# Editing an antibody Fv against a Rieske iron-sulfur subunit

The target is the Rieske iron-sulfur subunit of the cytochrome bc1 complex from an Actinomycetes bacterium, possibly just one domain of it.

Target sequence: MSRRTAFVRNNGMSEAGDPSFTILYSRCVHLGCPVQPNGPIDEDSIKKIKNVELRPVLAQSFGCPCHGGQYNAEGNRTAGPPVRSLDRYSFSIRNGKLILGELFAVGNVSGTGANATISRFPWSVPGTHVDGLESWLYPLVPSQVTG

Starting Fv: VH: EVKLHQSGAELVNPGASVKISCKAPGYTFVSIYIEWVKQRPGHGLEWIGEIEIGYGDINYNEKFKDKATFTADTSSNTAYMQLSSLTSDDSAVYYCAKENIIYWGQGTTVTVSS VL: DIELTQSPSSMYASLGERVTITCKASQDIGELLNWFQQKPGKSPKTLIYHADILEDGVPSRFSGSGSGQDYSLIISSLEFEDMGIYYCLQFYEDPDTFGGGTKLELK

Here is the predicted structure of the unmutated complex.
């Protein structure tokens, strides 16, 4: 059984007056290990939408237990072998409901929360990307990507 | 609007296999789930299962796990469903759909002859 | 598996009439329910998603409501083009399941 997990942070309202969320996929972009939040999850507010479990978090960092990847609250890499940011879900708000959109790959995030600018990873679907010796094993090696 | 395009109608012999395609042009660099649904004439609809094109996750309805096999080609954003060991019960219209079955393909009619 | 029971299984209605179709789930499905219409020989067309959100391009005479186990599709004033079969489906958990359908015919 396949089940996806994502961390959702409520950013409050944007300057335009829209609810703002940061929704980070829980797979490390190095080799796909599940990343762990370095702080608490709101266990009482976990929500499931079909095959995606949304785990509410406050702003916090995330660690990959396998090879020492570290990510900040926006999902940007801060340490270890990852070569880009965590994948994100897009979303929309309709009739006061959070409607989960598509999962997409992220190259980098500038700014924070409701003021973040998300730069998509331009050359592949969501998934693992490696650098150095391990990148030899993948056809879309990181050295072919700018961002 | 999003368009899902399915392969054409199939007339096949009992015991054979058939492979139906579902192409989602215009989708690049996102993860999409393609879901498969069976509709027999005068009957209801049955969910066969789903495949995610990017990460390759597959979920089958237990009822169809020995009948259907899903594959995908990420370079062409195309999902495939193979139906094996065909019988008259497999004669149906098969749909692909996406986004939790909001957007539907045009359907592929499979007819198993005697 | 989650069962969806639609009522009625078929009905006749007059032009301009208010039509209500119901879908009852065997458990709480958290409003993760879509309504779609199918005309003879055509592929399904989604009308309402997430119980009460109108799909773009669908006439405003269509609406959806409900929560928990009980959901309704409403056509405020029936038009000739609304004849066909209406289905609900849930996507709260696998396997996705469908209602048995409601055939809507002109009286």
């Amino acid at each position: 059984m396949s089940r996806r997990t994502a961390f959702v942070r409520n950013n409050g309202m944007s300057e335009a007056g829209d609810p703002s969320f940061t929704i980070l996929y829980s797979r490390c972009v190095h080799l796909g290990c599940p990343v762990q939040p370095n702080g608490p999850i709101d266990e009482d507010s976990i929500k499931k939408i079909k095959n995606v479990e949304l785990r509410p978090v406050l702003a916090q960092s995330f660690g990959c237990p396998c090879h020492g990847g570290q990510y900040n609250a926006e999902g940007n890499r801060t340490a270890g072998p990852p070569v880009r940011s965590l994948d994100r879900y897009s979303f929309s708000i309709r009739n006061g409901k959070l409607i989960l959109g598509e999962l997409f790959a992220v190259g980098n995030v500038s700014g924070t929360g409701a003021n973040a600018t998300i730069s998509r990873f331009p050359w592949s679907v969501p998934g693992t990307h490696v650098d150095g010796l391990e990148s030899w094993l993948y056809p879309l090696v990181p050295s072919q990507v700018t961002g | 609007e999003v368009k899902l395009h399915q392969s054409g109608a199939e007339l096949v012999n009992p015991g054979a296999s058939v492979k139906i395609s579902c192409k989602a042009p215009g989708y690049t660099f996102v993860s999409i789930y393609i879901e498969w649904v069976k509709q027999r004439p005068g009957h209801g609809l049955e969910w066969i299962g789903e495949i995610e094109i990017g990460y390759g996750d597959i979920n089958y309805n237990e009822k169809f796990k020995d009948k259907a096999t899903f594959t995908a080609d990420t370079s062409s954003n195309t999902a495939y469903m193979q139906l094996s060991s065909l019988t008259s019960d497999d004669s149906a219209v098969y749909y692909c759909a996406k986004e939790n079955i909001i957007y539907w393909g045009q359907g592929t009619t499979v007819t198993v002859s005697s | 598996d989650i069962e969806l029971t639609q009522s009625p299984s078929s009905m006749y209605a007059s032009l301009g009439e208010r039509v209500t179709i119901t879908c009852k789930a065997s458990q709480d499905i958290g409003e993760l329910l879509n309504w779609f219409q199918q005309k003879p020989g055509k592929s399904p067309k989604t009308l309402i998603y997430h119980a009460d959100i109108l799909e773009d391009g669908v006439p405003s005479r269509f609406s959806g409501s409900g929560s928990g186990q009980d959901y309704s599709l409403i056509i405020s004033s029936l038009e000739f083009e609304d004849m066909g079969i209406y289905y609900c489906l849930q996507f709260y958990e696998d396997p996705d399941t469908f209602g048995g359908g409601t055939k809507l015919e002109l009286k």

The site spans strands and loops, mixing basic residues (R4, K50, R94, K97) with acidic E102 and nonpolar I99, L103 and P122. Binder residues are marked HC (heavy chain) or LC (light chain), and unmarked residues belong to the target. Numbering is sequential along each chain.

Structures and outcomes are computed, not measured, with each effect taken from a comparison of predicted interfaces. Each mutant is built on the reference, the best design so far.

## 1. HC E35Y/LC A51Y

HC E35 forms a salt bridge with K50, while LC A51 only grazes K97. This variant is predicted to be a far weaker binder than the reference, the starting Fv.

No reliable pose emerges, so its contacts are unknown. Trading a carboxylate beside a lysine for a bulky neutral ring is a plausible cause, though either tyrosine could crowd the interface. Neither edit is kept.

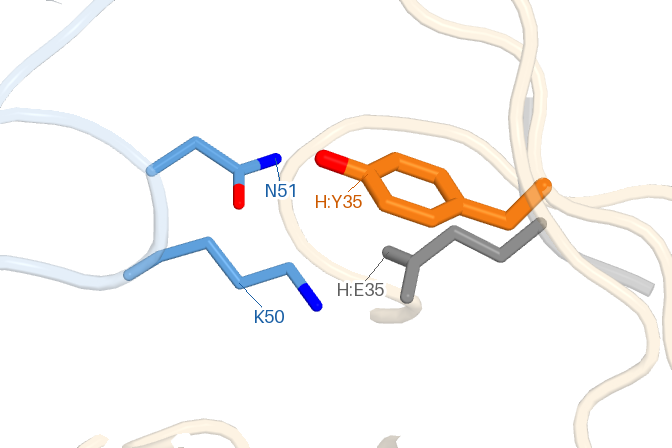
HC E35Y beside target K50 and N51, with the old side chain gray, the new one orange and target residues blue. In every panel, a dashed line is a polar contact in that particular model; the discussion ignores those that don't recur across predictions.

## 2. HC V30Y/LC D52E/LC D96W

HC V30 rests against E102. LC D52 hydrogen-bonds to N95 and pairs with K97, and LC D96 pairs with K50. The predicted outcome is a large loss of binding.

The complex is too uncertain to read. Every edit enlarges a side chain, and the tryptophan also removes a charge facing K50, so crowding and lost attraction may both contribute. The reference stands.

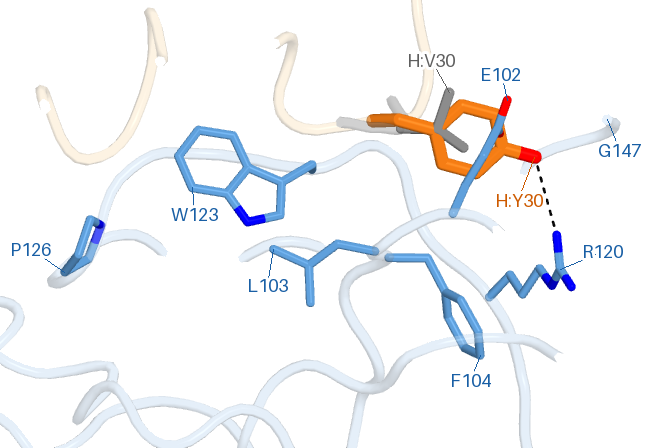
HC V30Y with nearby target residues including E102, L103 and R120.

## 3. LC I53Y/LC Y92W

LC I53 lies against R94, N95 and I99, and LC Y92 brushes K50. Modelled binding trails far behind that of the reference.

The Fv cannot be placed with confidence. The larger rings may fit poorly, particularly where isoleucine already sits snugly, but no contacts are available to confirm this. Both edits are dropped.

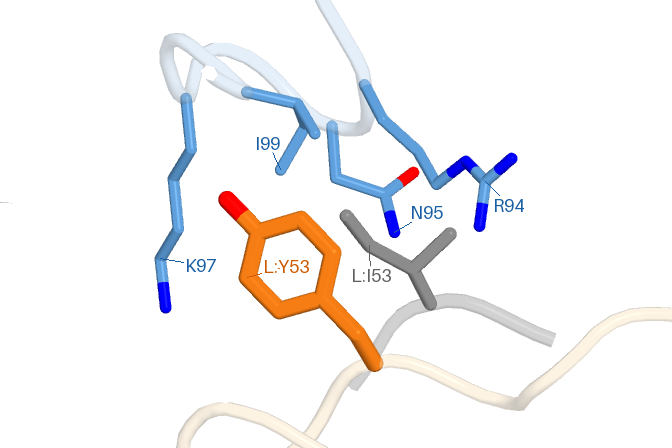
LC I53Y among target R94, N95, K97 and I99.

## 4. HC V30P/HC I53P/HC N100D

This mutant alters HC V30, which touches E102, HC I53, which has no lasting target contact, and HC N100, at the fringe of K50. Predicted call: reduces binding.

Neither proline engages the target, and HC D100 stays marginal. LC D94 picks up M1, but HC F29 leaves W123 and HC S31 loses its hydrogen bond to R4. Proline restricts the backbone, so it may displace useful neighbors. The starting Fv remains the reference.

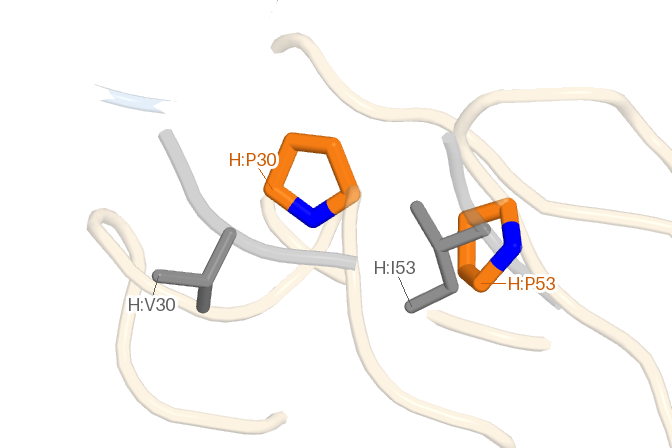
HC V30P/HC I53P, with the old binder laid onto the new pose and no target residue near enough to draw.

## 5. HC S31G/HC E99K/LC F91H

HC S31 hydrogen-bonds to R4 and touches L103, HC E99 sits near the like-charged E102, and LC F91 leans on K50. Computed verdict: a large loss.

There is no dependable pose. Lysine should in principle complement E102, but a more flexible loop at the glycine or poorer packing by histidine could outweigh that, and the lysine itself may not fit. Nothing carries forward.

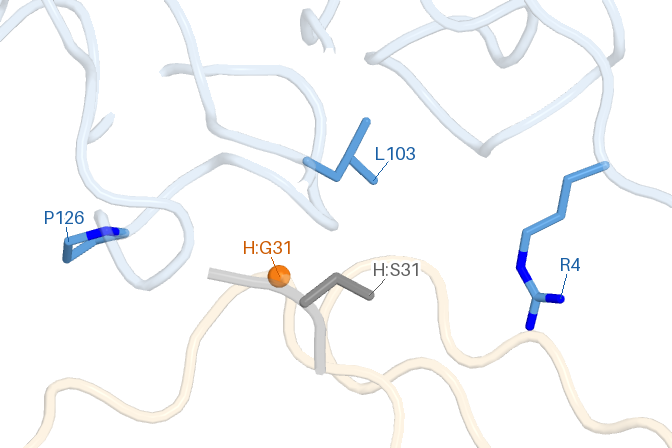
HC S31G near target R4, L103 and P126.

## 6. HC Y33W/HC E99N/LC D94Y

HC Y33 lies against R4 and N51, HC E99 faces E102, and LC D94 scarcely reaches K50. With these edits, the Fv is expected to bind more tightly than the reference.

HC W33 keeps the same partners, HC N99 only skims E102, and LC Y94 now covers M1, K50 and N51. HC W47 gains contact with M1 and HC D57 a salt bridge to R4, while HC S31 loses its bond to R4. Relieved repulsion and broader packing probably help, though their shares cannot be separated. This mutant becomes the reference.

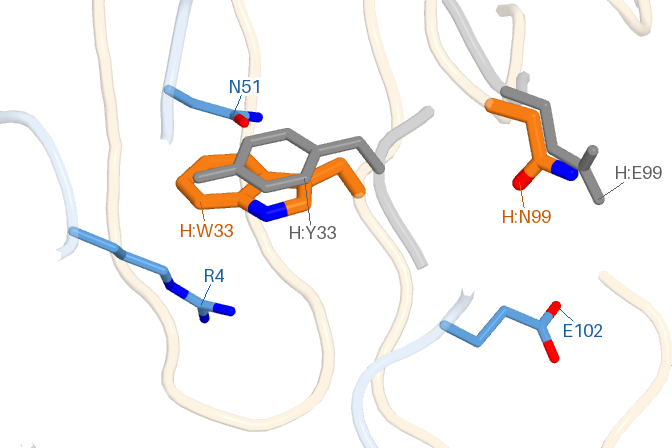
HC Y33W/HC E99N with target R4, N51 and E102.

## 7. HC V30T/LC D96N

HC V30 contacts E102, and LC D96 sits against K50 in a salt bridge. This variant is predicted to be a much weaker binder than the reference.

No trustworthy pose results. Both edits roughly preserve shape, but asparagine lacks the charge that complements K50, making it the likelier cause on chemical grounds. Neither is kept.

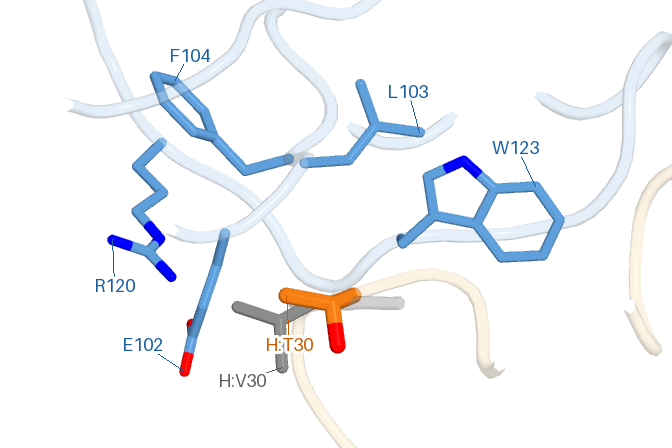
HC V30T near target E102, L103, F104, R120 and W123.

## 8. HC F29S/HC V30T/LC Y94S

In the reference, HC F29 rests on F121 and P122, HC V30 on E102, and LC Y94 on M1, K50 and N51. The computed outcome is a loss of binding.

HC S29 makes no stable contact, HC T30 shifts to A105, and LC S94 just reaches N51. Replacing aromatic rings with serine probably gives up too much buried surface. The reference is unchanged.

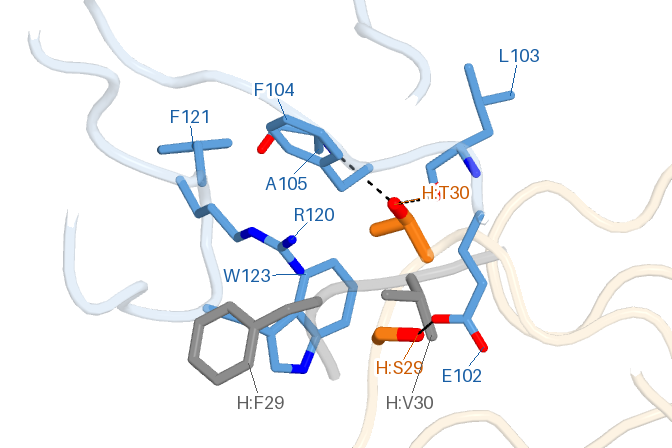
HC F29S/HC V30T with target residues including E102, A105 and F121.

## 9. HC S31L/LC H50F/LC Y94Q

HC S31 sits against L103, their backbones hydrogen-bonded. LC H50 has a backbone hydrogen bond to K97 and touches I99, while LC Y94 covers M1, K50 and N51. Predicted binding falls far short of the reference's.

The placement is unreliable. Leucine may be too large where the backbones approach closely, and polar glutamine may replace a ring poorly, but the phenylalanine cannot be excluded as a cause. The edits are dropped.

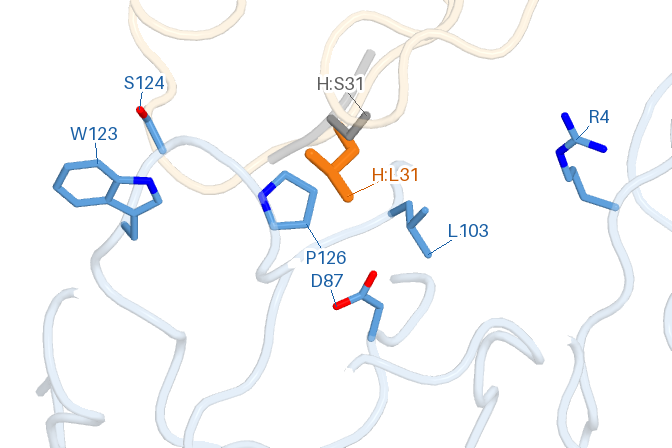
HC S31L with target residues including R4, L103 and W123.

## 10. HC T28E/LC Y94L

Here the edits fall on HC T28, whose backbone bonds to that of W123, and LC Y94, against M1, K50 and N51. Predicted call: enhances binding.

Both new residues keep these contacts, and LC F91 gains packing against I49. Leucine may supply the nonpolar surface while letting its loop settle closer, and glutamate may suit the site's basic character, although it forms no salt bridge. Neither edit is isolated, and both enter the new reference.

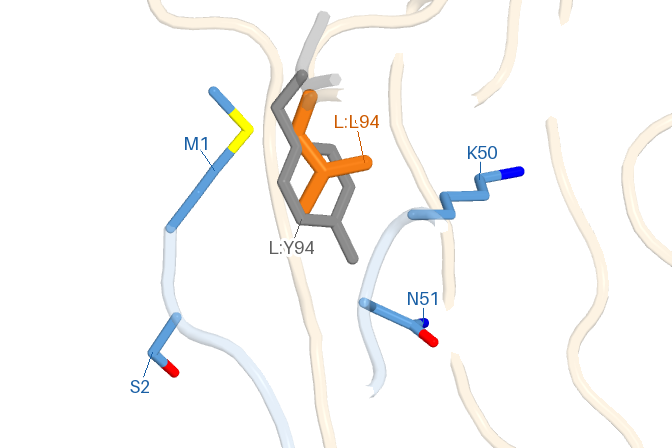
LC Y94L beside target M1, S2, K50 and N51.

## 11. HC D57H/LC D52L/LC F91Y

HC D57 now only skirts R4 and Y25. LC D52 bonds to N95 and K97, and LC F91 lies on I49 and K50, sharing a backbone hydrogen bond with the latter. Modelled verdict: a large loss.

No credible pose is found. Leucine cannot reproduce the aspartate's polar side-chain contacts, and the added tyrosine hydroxyl may be awkward to bury. The reference holds.

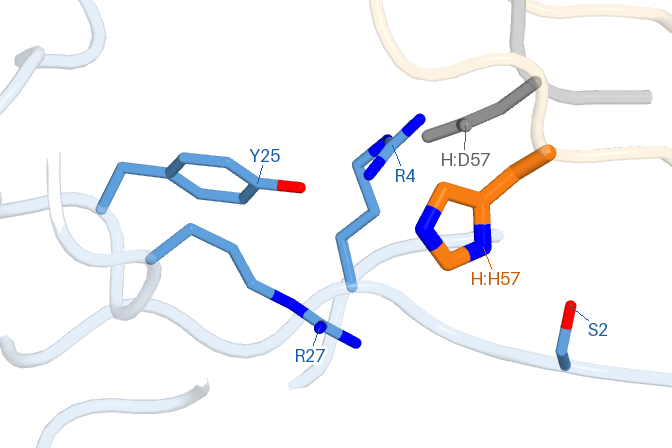
HC D57H near target S2, R4, Y25 and R27.

## 12. LC I53R/LC L94F

LC I53 nestles against R94, N95 and I99, and LC L94 against M1, K50 and N51. The edited Fv is expected to bind far more loosely than the reference.

Its contacts cannot be assigned. Since LC position 94 has already accommodated tyrosine, suspicion falls more on the arginine, which would bring positive charge next to R94. Both edits are discarded.

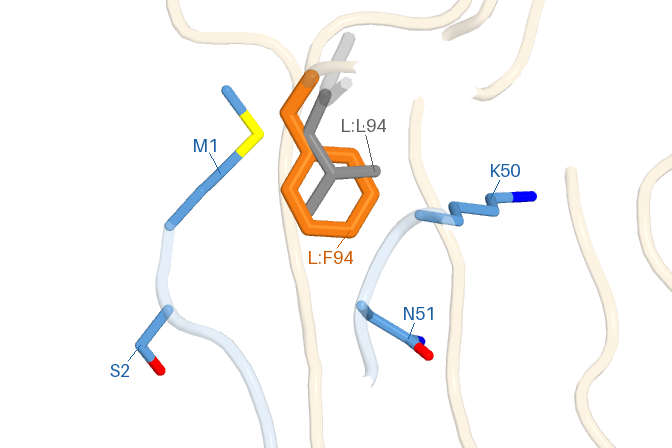
LC L94F, laid onto the earlier design's pose, with target M1, S2, K50 and N51.

## 13. HC E52S/LC Y49F/LC D96G

HC E52 forms a salt bridge with R4, framework residue LC Y49 hydrogen-bonds to R94, and LC D96 pairs with K50. This variant is predicted to be a far weaker binder than the reference.

The binding mode is unresolved. Each edit removes a group that engages a basic target residue, so any or all could be responsible. None is retained.

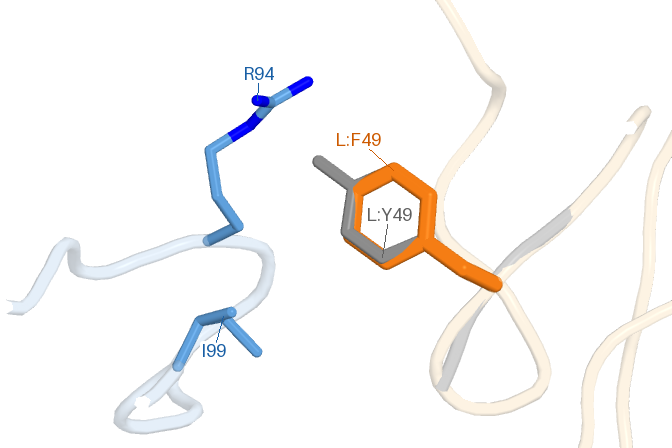
LC Y49F, laid onto the earlier design's pose, with target R94 and I99.

## 14. HC F29S/HC V30T/HC W33I

HC F29 now rests on R120 and P122, HC V30 on E102, and HC W33 on R4 and N51. The predicted outcome is no real change in binding.

HC S29 touches R120 and bonds backbone to backbone with A105, while HC T30 keeps E102 and hydrogen-bonds to R120. HC I33 hardly reaches R4, which gains a salt bridge from HC E50, and LC D96 loses its packing against K50. New polar contacts seem to offset the lost packing. The reference stays.

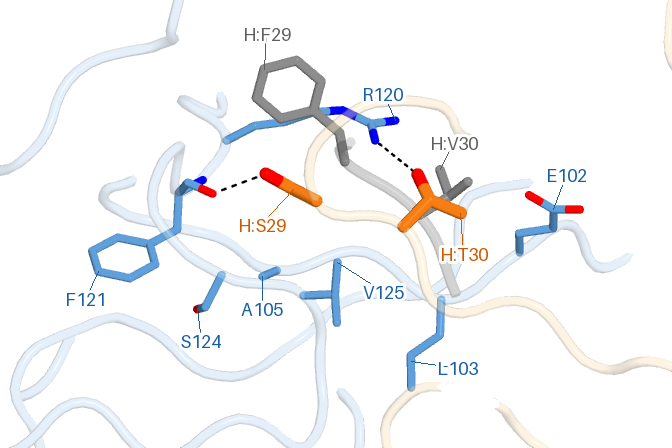
HC F29S/HC V30T with target residues including E102, A105 and R120.

## 15. HC F29L/LC D52P

HC F29 contacts R120 and P122, and LC D52 holds N95 by hydrogen bonds and K97 by a salt bridge. Computed binding trails that of the reference.

HC L29 only grazes P122 and W123. LC P52 touches K97 without the polar bonds, and LC H50 loses its backbone bond to K97. Proline has neither a carboxylate nor a backbone NH, which probably undoes this network, though thinner HC packing may contribute. Neither edit is kept.

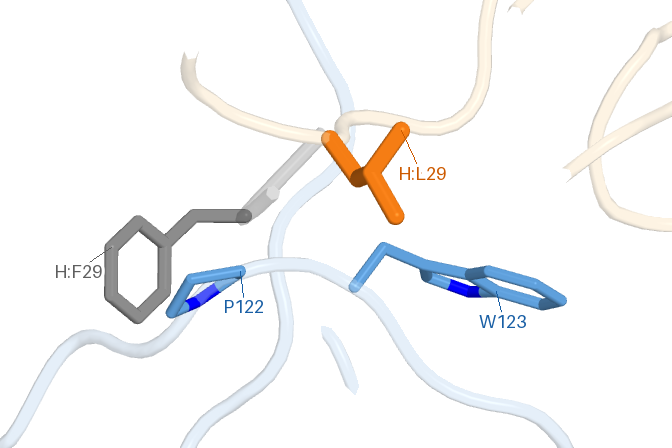
HC F29L near target P122 and W123, with the old binder laid onto the new pose.

## What the predictions favor

The best design is mutant 10, which differs from the start by HC T28E/HC Y33W/HC E99N/LC D94L. It is predicted to bind far better than the starting Fv, with moderate confidence in the modelled interface.

Final Fv: VH: EVKLHQSGAELVNPGASVKISCKAPGYEFVSIWIEWVKQRPGHGLEWIGEIEIGYGDINYNEKFKDKATFTADTSSNTAYMQLSSLTSDDSAVYYCAKNNIIYWGQGTTVTVSS VL: DIELTQSPSSMYASLGERVTITCKASQDIGELLNWFQQKPGKSPKTLIYHADILEDGVPSRFSGSGSGQDYSLIISSLEFEDMGIYYCLQFYELPDTFGGGTKLELK

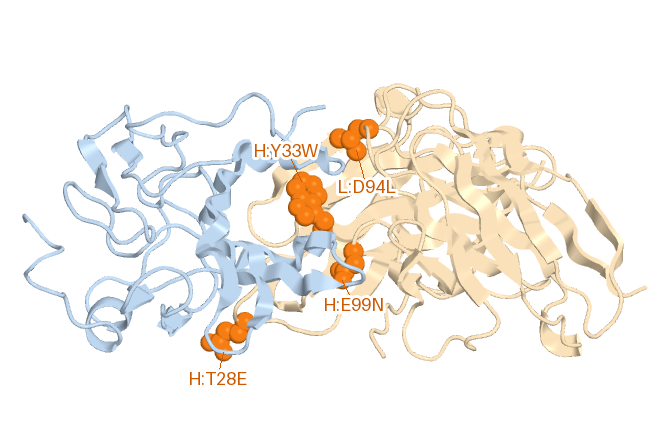
The final complex, with the target pale blue, the binder pale orange and side chains that differ from the start as orange spheres.

Because every mutant combines edits, preferences at single positions are inferences. The predictions favor acidic side chains facing the target's basic ones: HC E35, HC E50 and LC D96 around K50, HC E52 at R4, and LC E31 and LC D52 at K97. The hydroxyl of LC Y49 suits R94. Near acidic E102, they favor HC K98 with a neutral neighbor, HC N99.

For packing, they favor leucine or tyrosine at LC 94 over small polar residues, alongside LC F91 and LC I53. Aromatic HC F29 and HC W33 fit, but appear replaceable when polar contacts compensate. HC E28 and the small HC S31 hold the target through their backbones.

The changes to avoid are those that accompany predicted losses: removing carboxylates around K50, replacing LC D52, adding bulk or positive charge at LC 53, and putting proline into the contacting loops.